Antibody Fv variants against a Chloroflexota carbonic anhydrase

The site on this carbonic anhydrase from Chloroflexota posed a problem of mixed chemistry. Its largely helical surface placed charged and polar side chains beside leucine, alanine, phenylalanine and proline, so a binder had to cover nonpolar surface while compensating polar groups for the water they lost. All structures and binding outcomes described here were computed rather than measured.

Target sequence: MSKQQLPVIHCDALVVHCMDYRLQKFIQPWITVRFGYDNFDIISLAGAVHDYEMILKYVQMAVQIHNIGTVCLINHEDCRSYGKEGTYKRHKHDLQDAQNKIKALFPHLKVETFFLHLDGTFEPIS

Starting Fv: VH: DVQLQESGPSLVKPSQTLSLTCSVTGDSTTFNLWSWIRKFPGNRLEYMGYVSSLGYTAYNPSLKSRISITRDTSKNQYYLDLNSVTTEDTATYYCANLFKPYWGQGTLVTVSA VL: DIVLTQSPATLSVTPGNSVSLSCRASQSVDLTVHWYQQKSHESPRLLIKYNDDLESGIPSRFSGSGSGTDFTLSINSVETEDFGMYFCQQQNEVPFTFGGGTKLEIK

Structure prediction before any mutation:
């Protein structure tokens, strides 16, 4: 029995964030306001950009399946995946590093980067 | 452990095409960006361009009409072709992954009649 | 293209003294500046990534500072092994240009 070809569907963005339960009360409303209902893919994993190769696989998939235009990367303060090396400086550099690499690998994508503080502040990283 | 090795001719005549190969061993990562950089006599470095593992390329505009960077993923090889060379293209040529980074050892190419 | 201007072109120093190497970008590159060392007959060696992030295995006497268009590599108490060429590089946009280099030599 042959499988029917799935229709091509579209969303604007892929959002990558950490699974940390403390922050979901900030993350979920924020991404919904920013991108709109039914208009973004989500990948939630320990340390977000800390697992760079994994997020790239999903970026490629979201491009291929949903023709996304934006990747939104969110690291956060006090990340367990980073442990003692999870300084603000390390998070900022990892987000910038991921942004630069994704832009070079997927030159059509906009890449947004944020550092989420425990108080709920989304700090843009440039 | 990743190693990059440049290979190709060490002497090329003016007006010919300079063709180099970068062979990559020891890397199992999926997403890479492979660059070519050259160092002129006098120690100036010039970024030439890249090819990504997804097939995207970007070139230095100063070389855009003469340069082609290609790949053969089955061989883990990346290629530089520079057309219509002159003596000013004499340089040490490096392949590199600038995002890791990894650099090859470099190969000197002399362009002379 | 983003032009990176390094100064001075040559810096003569007695070992034990401290030095600063300048890199100025023709437009903002935020913090996406890397510093390389290259000794004769060797490939470039990354010292500092993203302006101030010291690469693993690089001595702590190396440090970076700056932002936007003005960047500095500092070497506290230069050692004999530090002599060679130093390049800044931007990776904010293609082509990922290099500075003209500073030669650090013994006084």
């Amino acid at each position: 029995m042959s499988k029917q070809q799935l229709p091509v569907i579209h969303c604007d963005a892929l959002v990558v964030h950490c699974m940390d339960y403390r922050l979901q009360k900030f993350i979920q409303p924020w991404i919904t306001v920013r991108f709109g209902y039914d208009n973004f893919d989500i990948i939630s994993l320990a340390g977000a950009v800390h697992d760079y190769e994994m997020i790239l696989k999903y970026v490629q998939m979201a491009v291929q399946i949903h023709n996304i235009g934006t990747v939104c990367l969110i690291n956060h303060e006090d990340c367990r995946s980073y442990g003692k090396e999870g300084t603000y400086k390390r998070h900022k550099h990892d987000l910038q590093d991921a942004q630069n690499k994704i832009k070079a690998l997927f030159p059509h994508l906009k890449v947004e980067t944020f550092f989420l503080h425990l108080d709920g502040t989304f700090e843009p990283i440039s | 452990d990743v190693q990059l090795q440049e290979s190709g001719p060490s002497l090329v005549k003016p007006s010919q095409t300079l063709s180099l190969t970068c062979s990559v061993t020891g890397d199992s990562t999926t997403f890479n960006l492979w660059s070519w950089i050259r160092k002129f006599p006098g120690n100036r470095l010039e970024y030439m361009g890249y090819v990504s593992s997804l097939g995207y390329t970007a070139y230095n505009p100063s070389l855009k009409s003469r340069i082609s960077i290609t790949r053969d993923t089955s061989k883990n090889q990346y290629y530089l072709d520079l057309n219509s060379v002159t003596t000013e293209d004499t340089a040490t040529y490096y392949c590199a992954n600038l995002f890791k980074p990894y650099w090859g050892q470099g190969t000197l190419v002399t362009v002379s009649a | 293209d983003i032009v990176l201007t390094q100064s001075p072109a040559t810096l003569s120093v007695t070992p034990g003294n401290s030095v600063s190497l300048s890199c100025r970008a023709s437009q903002s590159v935020d913090l996406t500046v890397h510093w390389y060392q290259q000794k004769s007959h060797e490939s470039p060696r990354l010292l500092i990534k993203y302006n101030d992030d010291l690469e693993s295995g690089i001595p702590s006497r190396f440090s970076g500072s700056g932002s936007g268009t003005d960047f500095t590599l500092s070497i506290n108490s230069v050692e004999t092994e530090d002599f060679g060429m130093y390049f800044c590089q931007q990776q904010n946009e293609v082509p990922f240009t290099f500075g003209g280099g500073t030669k650090l030599e013994i006084k």

Numbering runs sequentially along each chain. Binder residues are marked VH or VL, and unmarked residues belong to the target.

In the starting model, VH Phe31 lay against Leu56, Lys57 and Leu105, while VH Leu33, VH Tyr50, VH Leu54, VH Tyr56 and VH Phe99 gathered around the stretch from Ala104 to Pro107. VL Tyr50, VL Asp52 and VL Asp53 hydrogen-bonded to His93, and VL Asp52 also formed a salt bridge with Lys89.

(1) The variant carrying VL p.Asp30Thr and VL p.Asp53Asn was predicted to be a greatly impaired binder. VL Asp30, in CDR-L1, had rested on Ser126, and VL Asp53, in CDR-L2, had hydrogen-bonded to His93. Both mutations removed a negative charge, but the variant could not be placed reliably on the target, leaving the cause unresolved. The starting design was retained.

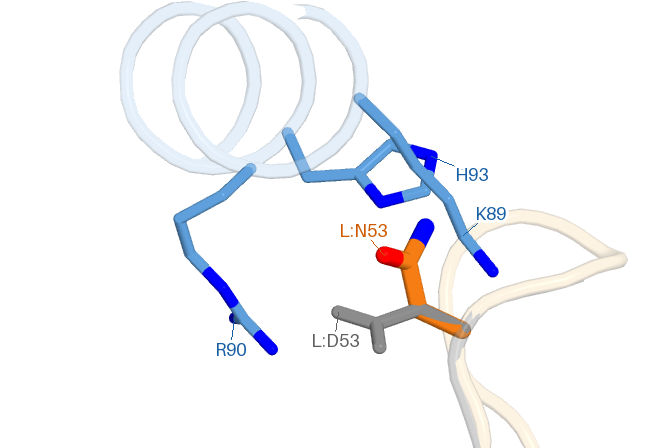
VL p.Asp53Asn, overlaid on the earlier pose near target Lys89, Arg90 and His93, with the old side chain gray, the new one orange and target residues blue. Dashes in these pictures mark polar contacts in a single prediction; only those that persist from model to model count as bonds in the text.

(2) Swapping in VH p.Thr29Tyr and VH p.Ser52Leu left predicted binding about the same. In CDR-H1, VH Thr29 had grazed Glu53, and the tyrosine found no lasting partner. In CDR-H2, the leucine packed against Gln60 and Phe106, whereas the serine had only brushed Leu105. The pose shifted, and VH Asn32 gained hydrogen bonds to Glu53, but VH Phe31 left Leu56 and Lys57, and VH Leu33 left Ala104. Gains and losses apparently cancelled, and neither mutation was kept.

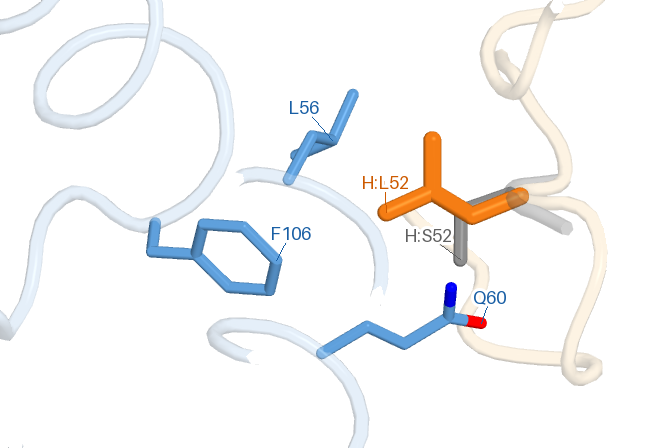
VH p.Ser52Leu near target Leu56, Gln60 and Phe106, with the old binder overlaid on the new pose.

(3) With VH p.Phe31Tyr and VL p.Thr32Val present, the modelled hold on the target loosened sharply. VH Phe31, in CDR-H1, had contacted Leu56, Lys57 and Leu105, while VL Thr32, in CDR-L1, had scarcely reached Asn100. No dependable complex emerged. A hydroxyl may have been costly to bury beside the target's leucines, although its effect could not be separated from that of the valine. The starting design remained the best so far.

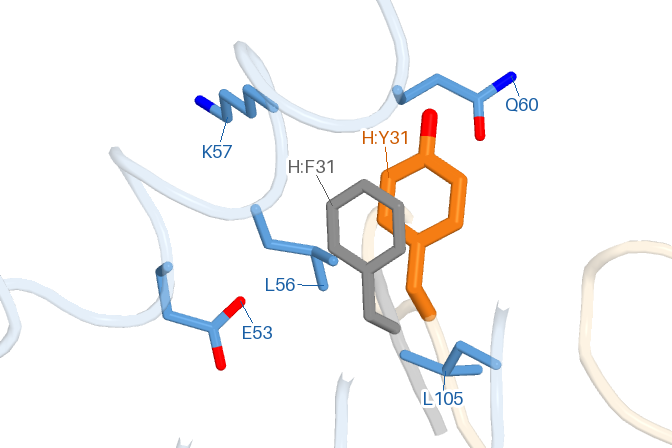
VH p.Phe31Tyr with target Glu53, Leu56, Lys57, Gln60 and Leu105.

(4) VH p.Thr30Gln with VL p.Asp53Tyr gave a far better predicted binder. Where VL Asp53 had hydrogen-bonded to His93, the tyrosine lay across Lys89, Arg90 and His93. An aromatic ring can cover both a histidine and the aliphatic stems of basic side chains, which plausibly suited this patch. The glutamine in CDR-H1 only skimmed Glu53, as the threonine had, along with Lys57 and Gln60. Elsewhere, VL Lys49 met His93, VL Tyr50 packed against Asn100, and VL Gln91 hydrogen-bonded to Asn100. The VL Asp52 salt bridge was lost, as was VH Tyr50 packing against Ala104. Neither mutation was tested alone, and both were carried forward in the best design so far.

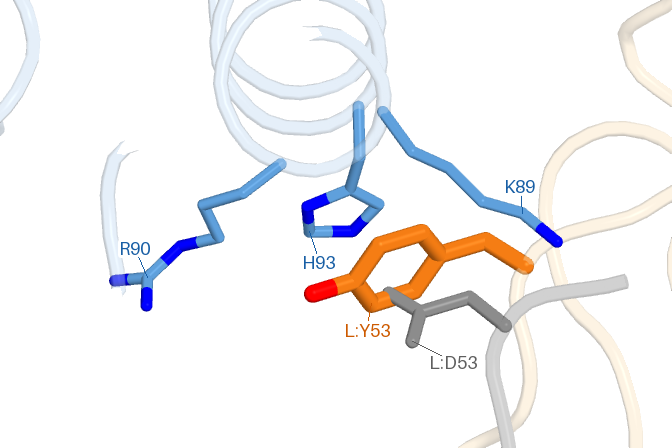
VL p.Asp53Tyr with target Lys89, Arg90 and His93.

(5) The computed change in binding for VH p.Ser52Glu and VL p.Tyr50Gln was a large decrease. VL Tyr50, in CDR-L2, had lain along His93, Gln96, Asp97 and Asn100, hydrogen-bonding to Asp97 and Asn100. Glutamine could offer hydrogen bonds but no broad ring, and the glutamate introduced a charge where VH Ser52 had bordered Leu105. Either could have been harmful, but the variant's placement was too uncertain to tell. Both were discarded.

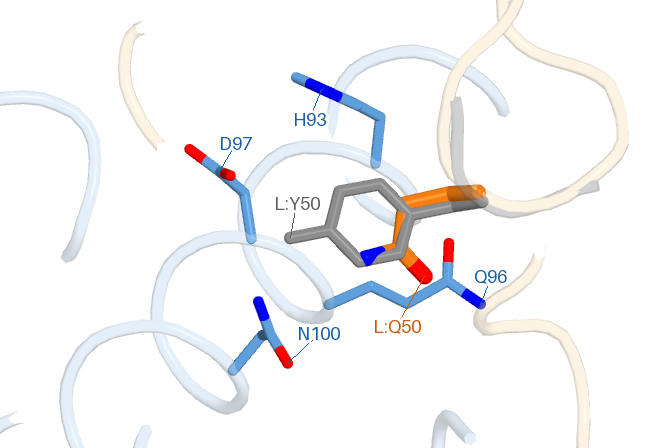
VL p.Tyr50Gln, overlaid on the earlier pose near target His93, Gln96, Asp97 and Asn100.

(6) The predicted effect of VL p.Tyr50Asn and VL p.Tyr53Phe was strongly unfavorable. The phenylalanine preserved packing with Lys89, Arg90 and His93, but the asparagine kept only His93 among the partners of VL Tyr50. VL Leu31 gained contact with Gln96, while VL Gln91 lost its hydrogen bond to Asn100, VH Thr29 left Glu53, and VH Phe99 left Ala104. The contacts suggested that the smaller side chain at VL 50 was costly, without excluding a role for the hydroxyl at VL 53. Both tyrosines were retained.

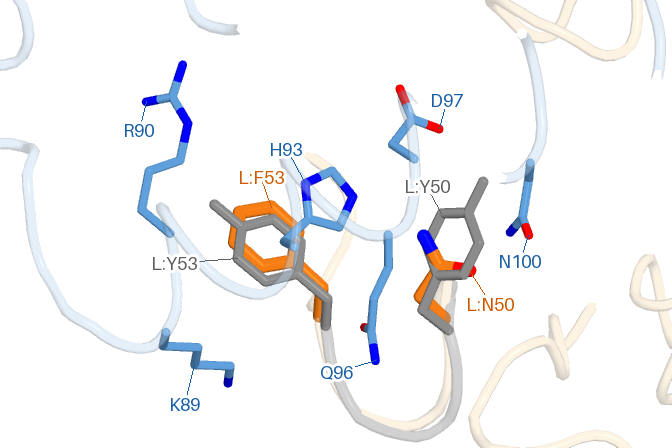
VL p.Tyr50Asn and VL p.Tyr53Phe with target Lys89, Arg90, His93, Gln96, Asp97 and Asn100.

(7) For VL p.Asp30Leu and VL p.Asp52Trp, the computed verdict was a severely impaired binder. VL Asp30 had made marginal contact with Ser126, and the backbone of VL Asp52, in CDR-L2, had hydrogen-bonded to Lys89. Larger hydrophobic residues may have fitted these polar surroundings poorly, but there was no credible pose to confirm this. Neither mutation was adopted.

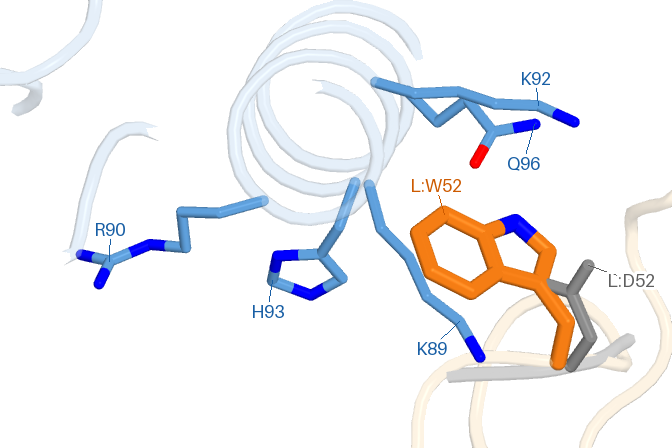
VL p.Asp52Trp, overlaid on the earlier pose near target Lys89, Arg90, Lys92, His93 and Gln96.

(8) Introducing VH p.Phe99Ile and VL p.Tyr53Leu made the Fv a much weaker predicted binder. VH Phe99, in CDR-H3, had packed against Lys101, Ala104 and Leu105, with its backbone hydrogen-bonded to Lys101. VL Tyr53 had covered Lys89, Arg90 and His93. The variant had no well-defined binding position. Both replacements were nonpolar but branched, suggesting that ring size or flatness mattered at one or both sites. The best design so far was unchanged.

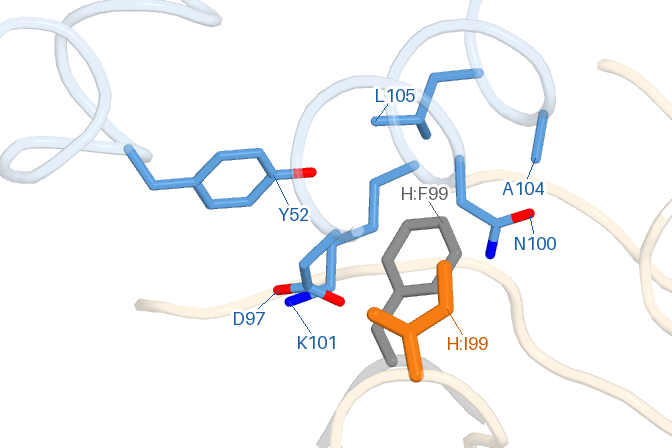
VH p.Phe99Ile, overlaid on the earlier pose near target Tyr52, Asp97, Asn100, Lys101, Ala104 and Leu105.

(9) When VH p.Tyr50Arg and VL p.Lys49Asn were present, the predicted hold loosened greatly. VH Tyr50, in CDR-H2, had hydrogen-bonded to the backbone of Ala104, and the framework residue VL Lys49 had leaned on His93. Arginine may have been ill suited to the nonpolar surface around Ala104, and asparagine may have been too short to reach His93, although no trustworthy pose was obtained. The pair was dropped.

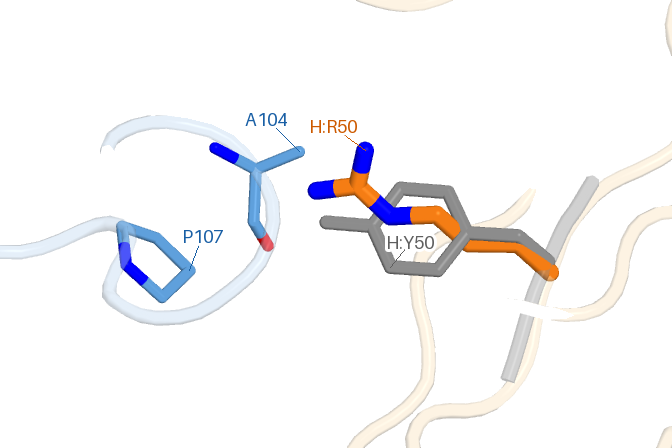
VH p.Tyr50Arg, overlaid on the earlier pose near target Ala104 and Pro107.

(10) VL p.Asp30Asn with VL p.Gln91Asn yielded a better predicted binder. VL Gln91, in CDR-L3, had already hydrogen-bonded to Asn100, but the shorter asparagine did so through both its side chain and its backbone. VL Asn30 stayed peripheral, brushing Gln99 as well as Ser126. VH Leu33 gained packing with Leu105, VH Tyr50 with Ala104, and VH Phe99 with Asn100, although VH Phe99 gave up Leu105 and its hydrogen bond to Lys101. The shorter amide may have allowed a closer fit, but the gain could be assigned only to the pair. Both mutations joined the best design so far.

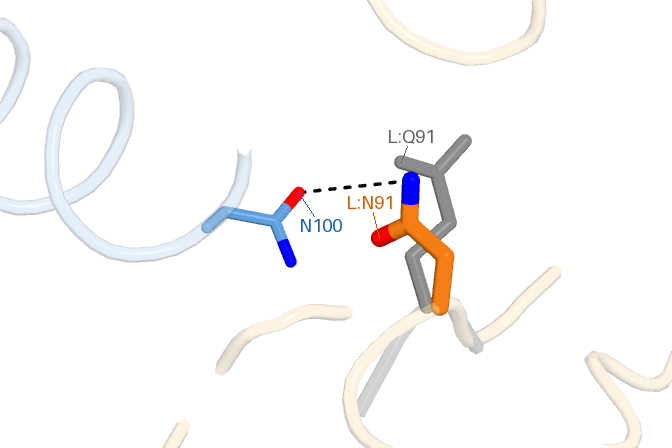
VL p.Gln91Asn with target Asn100.

(11) The modelled change in binding for VH p.Phe31Tyr and VL p.Phe96Trp was a decrease. VH Phe31 had packed against Leu56, Lys57, Gln60 and Leu105. The tyrosine kept Leu56 and hydrogen-bonded to Gln60 but lost the other packing, and VH Thr29 left Glu53. In CDR-L3, the tryptophan reached Ala104, whereas VL Phe96 had lacked a stable contact. As in variant 3, the result was consistent with a preference for a nonpolar ring at VH 31. Neither mutation was kept.

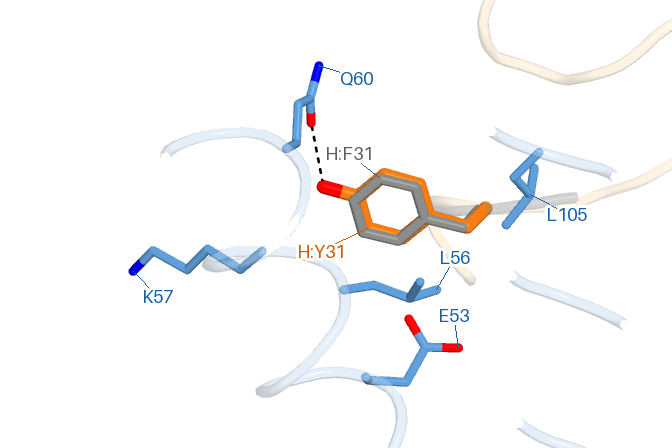
VH p.Phe31Tyr beside target Glu53, Leu56, Lys57, Gln60 and Leu105.

(12) VH p.Leu54Phe and VL p.Tyr53Asp had a strongly unfavorable effect on predicted binding. In CDR-H2, the phenylalanine retained the leucine's contacts with Leu105 and Phe106 and added Gln60. The aspartate touched and hydrogen-bonded to His93 but no longer covered Lys89 or Arg90. Packing was also lost between VL Lys49 and His93, VL Tyr50 and Asn100, and VH Thr29 and Glu53. A complementary charge thus seemed a poor substitute for a ring on this basic patch, though the VH mutation may have contributed. The variant was set aside.

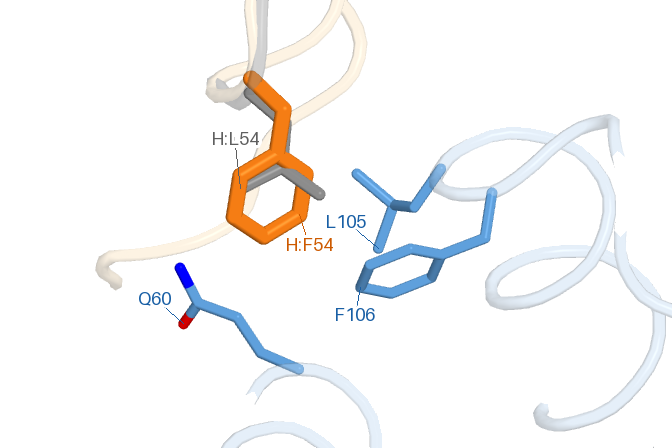
VH p.Leu54Phe with target Gln60, Leu105 and Phe106.

(13) The variant with VH p.Tyr50Asp and VL p.Asn30Arg was computed to be a greatly impaired binder. VH Tyr50 had packed against Ala104 and hydrogen-bonded to its backbone, while VL Asn30 had lightly touched Gln99 and Ser126. Aspartate probably lacked the tyrosine's reach, and arginine may have been repelled by nearby Lys103. Without a reliable complex, both explanations remained tentative. Neither mutation was carried forward.

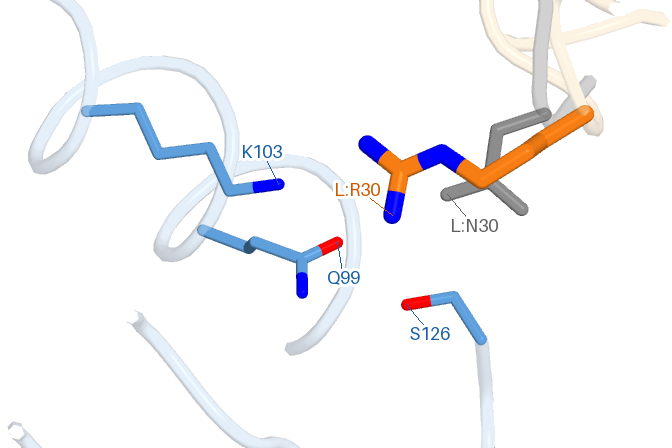
VL p.Asn30Arg, overlaid on the earlier pose near target Gln99, Lys103 and Ser126.

(14) Swapping in VH p.Gln30Thr and VL p.Tyr53Asp left a far weaker predicted binder. These reversions removed the glutamine bordering Glu53, Lys57 and Gln60 and the ring covering Lys89, Arg90 and His93, and no convincing pose was found. The mutations from variant 10 evidently could not compensate for losing those from variant 4. The reversions were rejected.

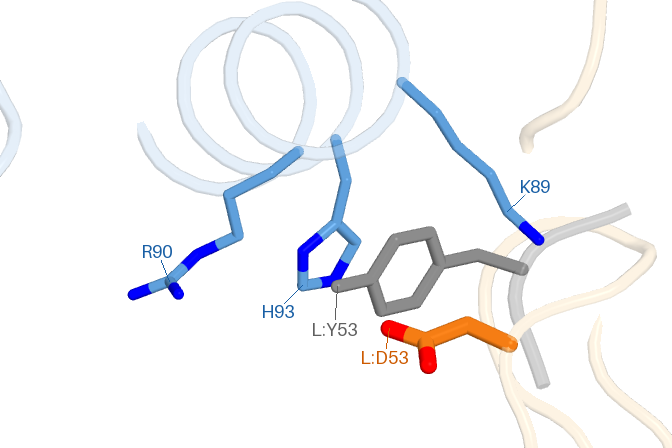
VL p.Tyr53Asp with target Lys89, Arg90 and His93.

The best design overall was variant 10, which carried VH p.Thr30Gln, VL p.Asp30Asn, VL p.Asp53Tyr and VL p.Gln91Asn. It was predicted to bind far better than the starting Fv, and its interface was modelled with confidence.

Final Fv: VH: DVQLQESGPSLVKPSQTLSLTCSVTGDSTQFNLWSWIRKFPGNRLEYMGYVSSLGYTAYNPSLKSRISITRDTSKNQYYLDLNSVTTEDTATYYCANLFKPYWGQGTLVTVSA VL: DIVLTQSPATLSVTPGNSVSLSCRASQSVNLTVHWYQQKSHESPRLLIKYNDYLESGIPSRFSGSGSGTDFTLSINSVETEDFGMYFCQQNNEVPFTFGGGTKLEIK

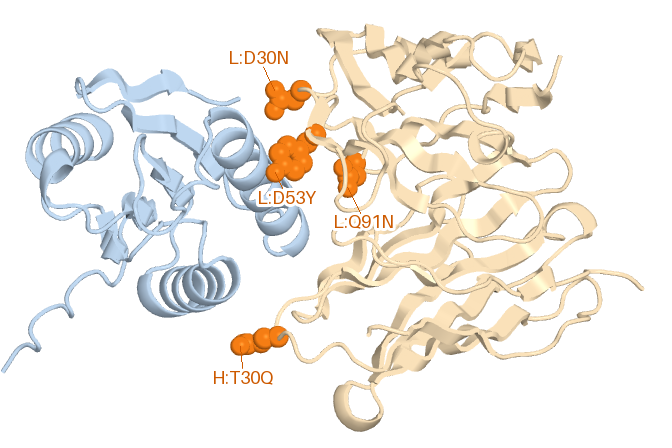
The whole final complex, with the target pale blue, the binder pale orange and side chains that differ from the start as orange spheres.

The predictions favored aromatic coverage of both the polar and nonpolar parts of this site, although paired mutations made each positional preference an inference. On the polar helix, they favored a ring at VL 53 across Lys89, Arg90 and His93, and tyrosine at VL 50 to combine packing with hydrogen bonds to Asp97 and Asn100. A short amide at VL 91 also engaged Asn100, and VL Lys49 flanked His93. Around the nonpolar patch, they favored phenylalanine at VH 31 and VH 99 and a tyrosine at VH 50 reaching the Ala104 backbone, supported by VH Leu33, VH Leu54 and VH Tyr56. They disfavored variants that replaced interface rings with charged, amide or branched side chains, added a hydroxyl at VH 31, or placed bulky hydrophobic residues at VL 30 and VL 52 together.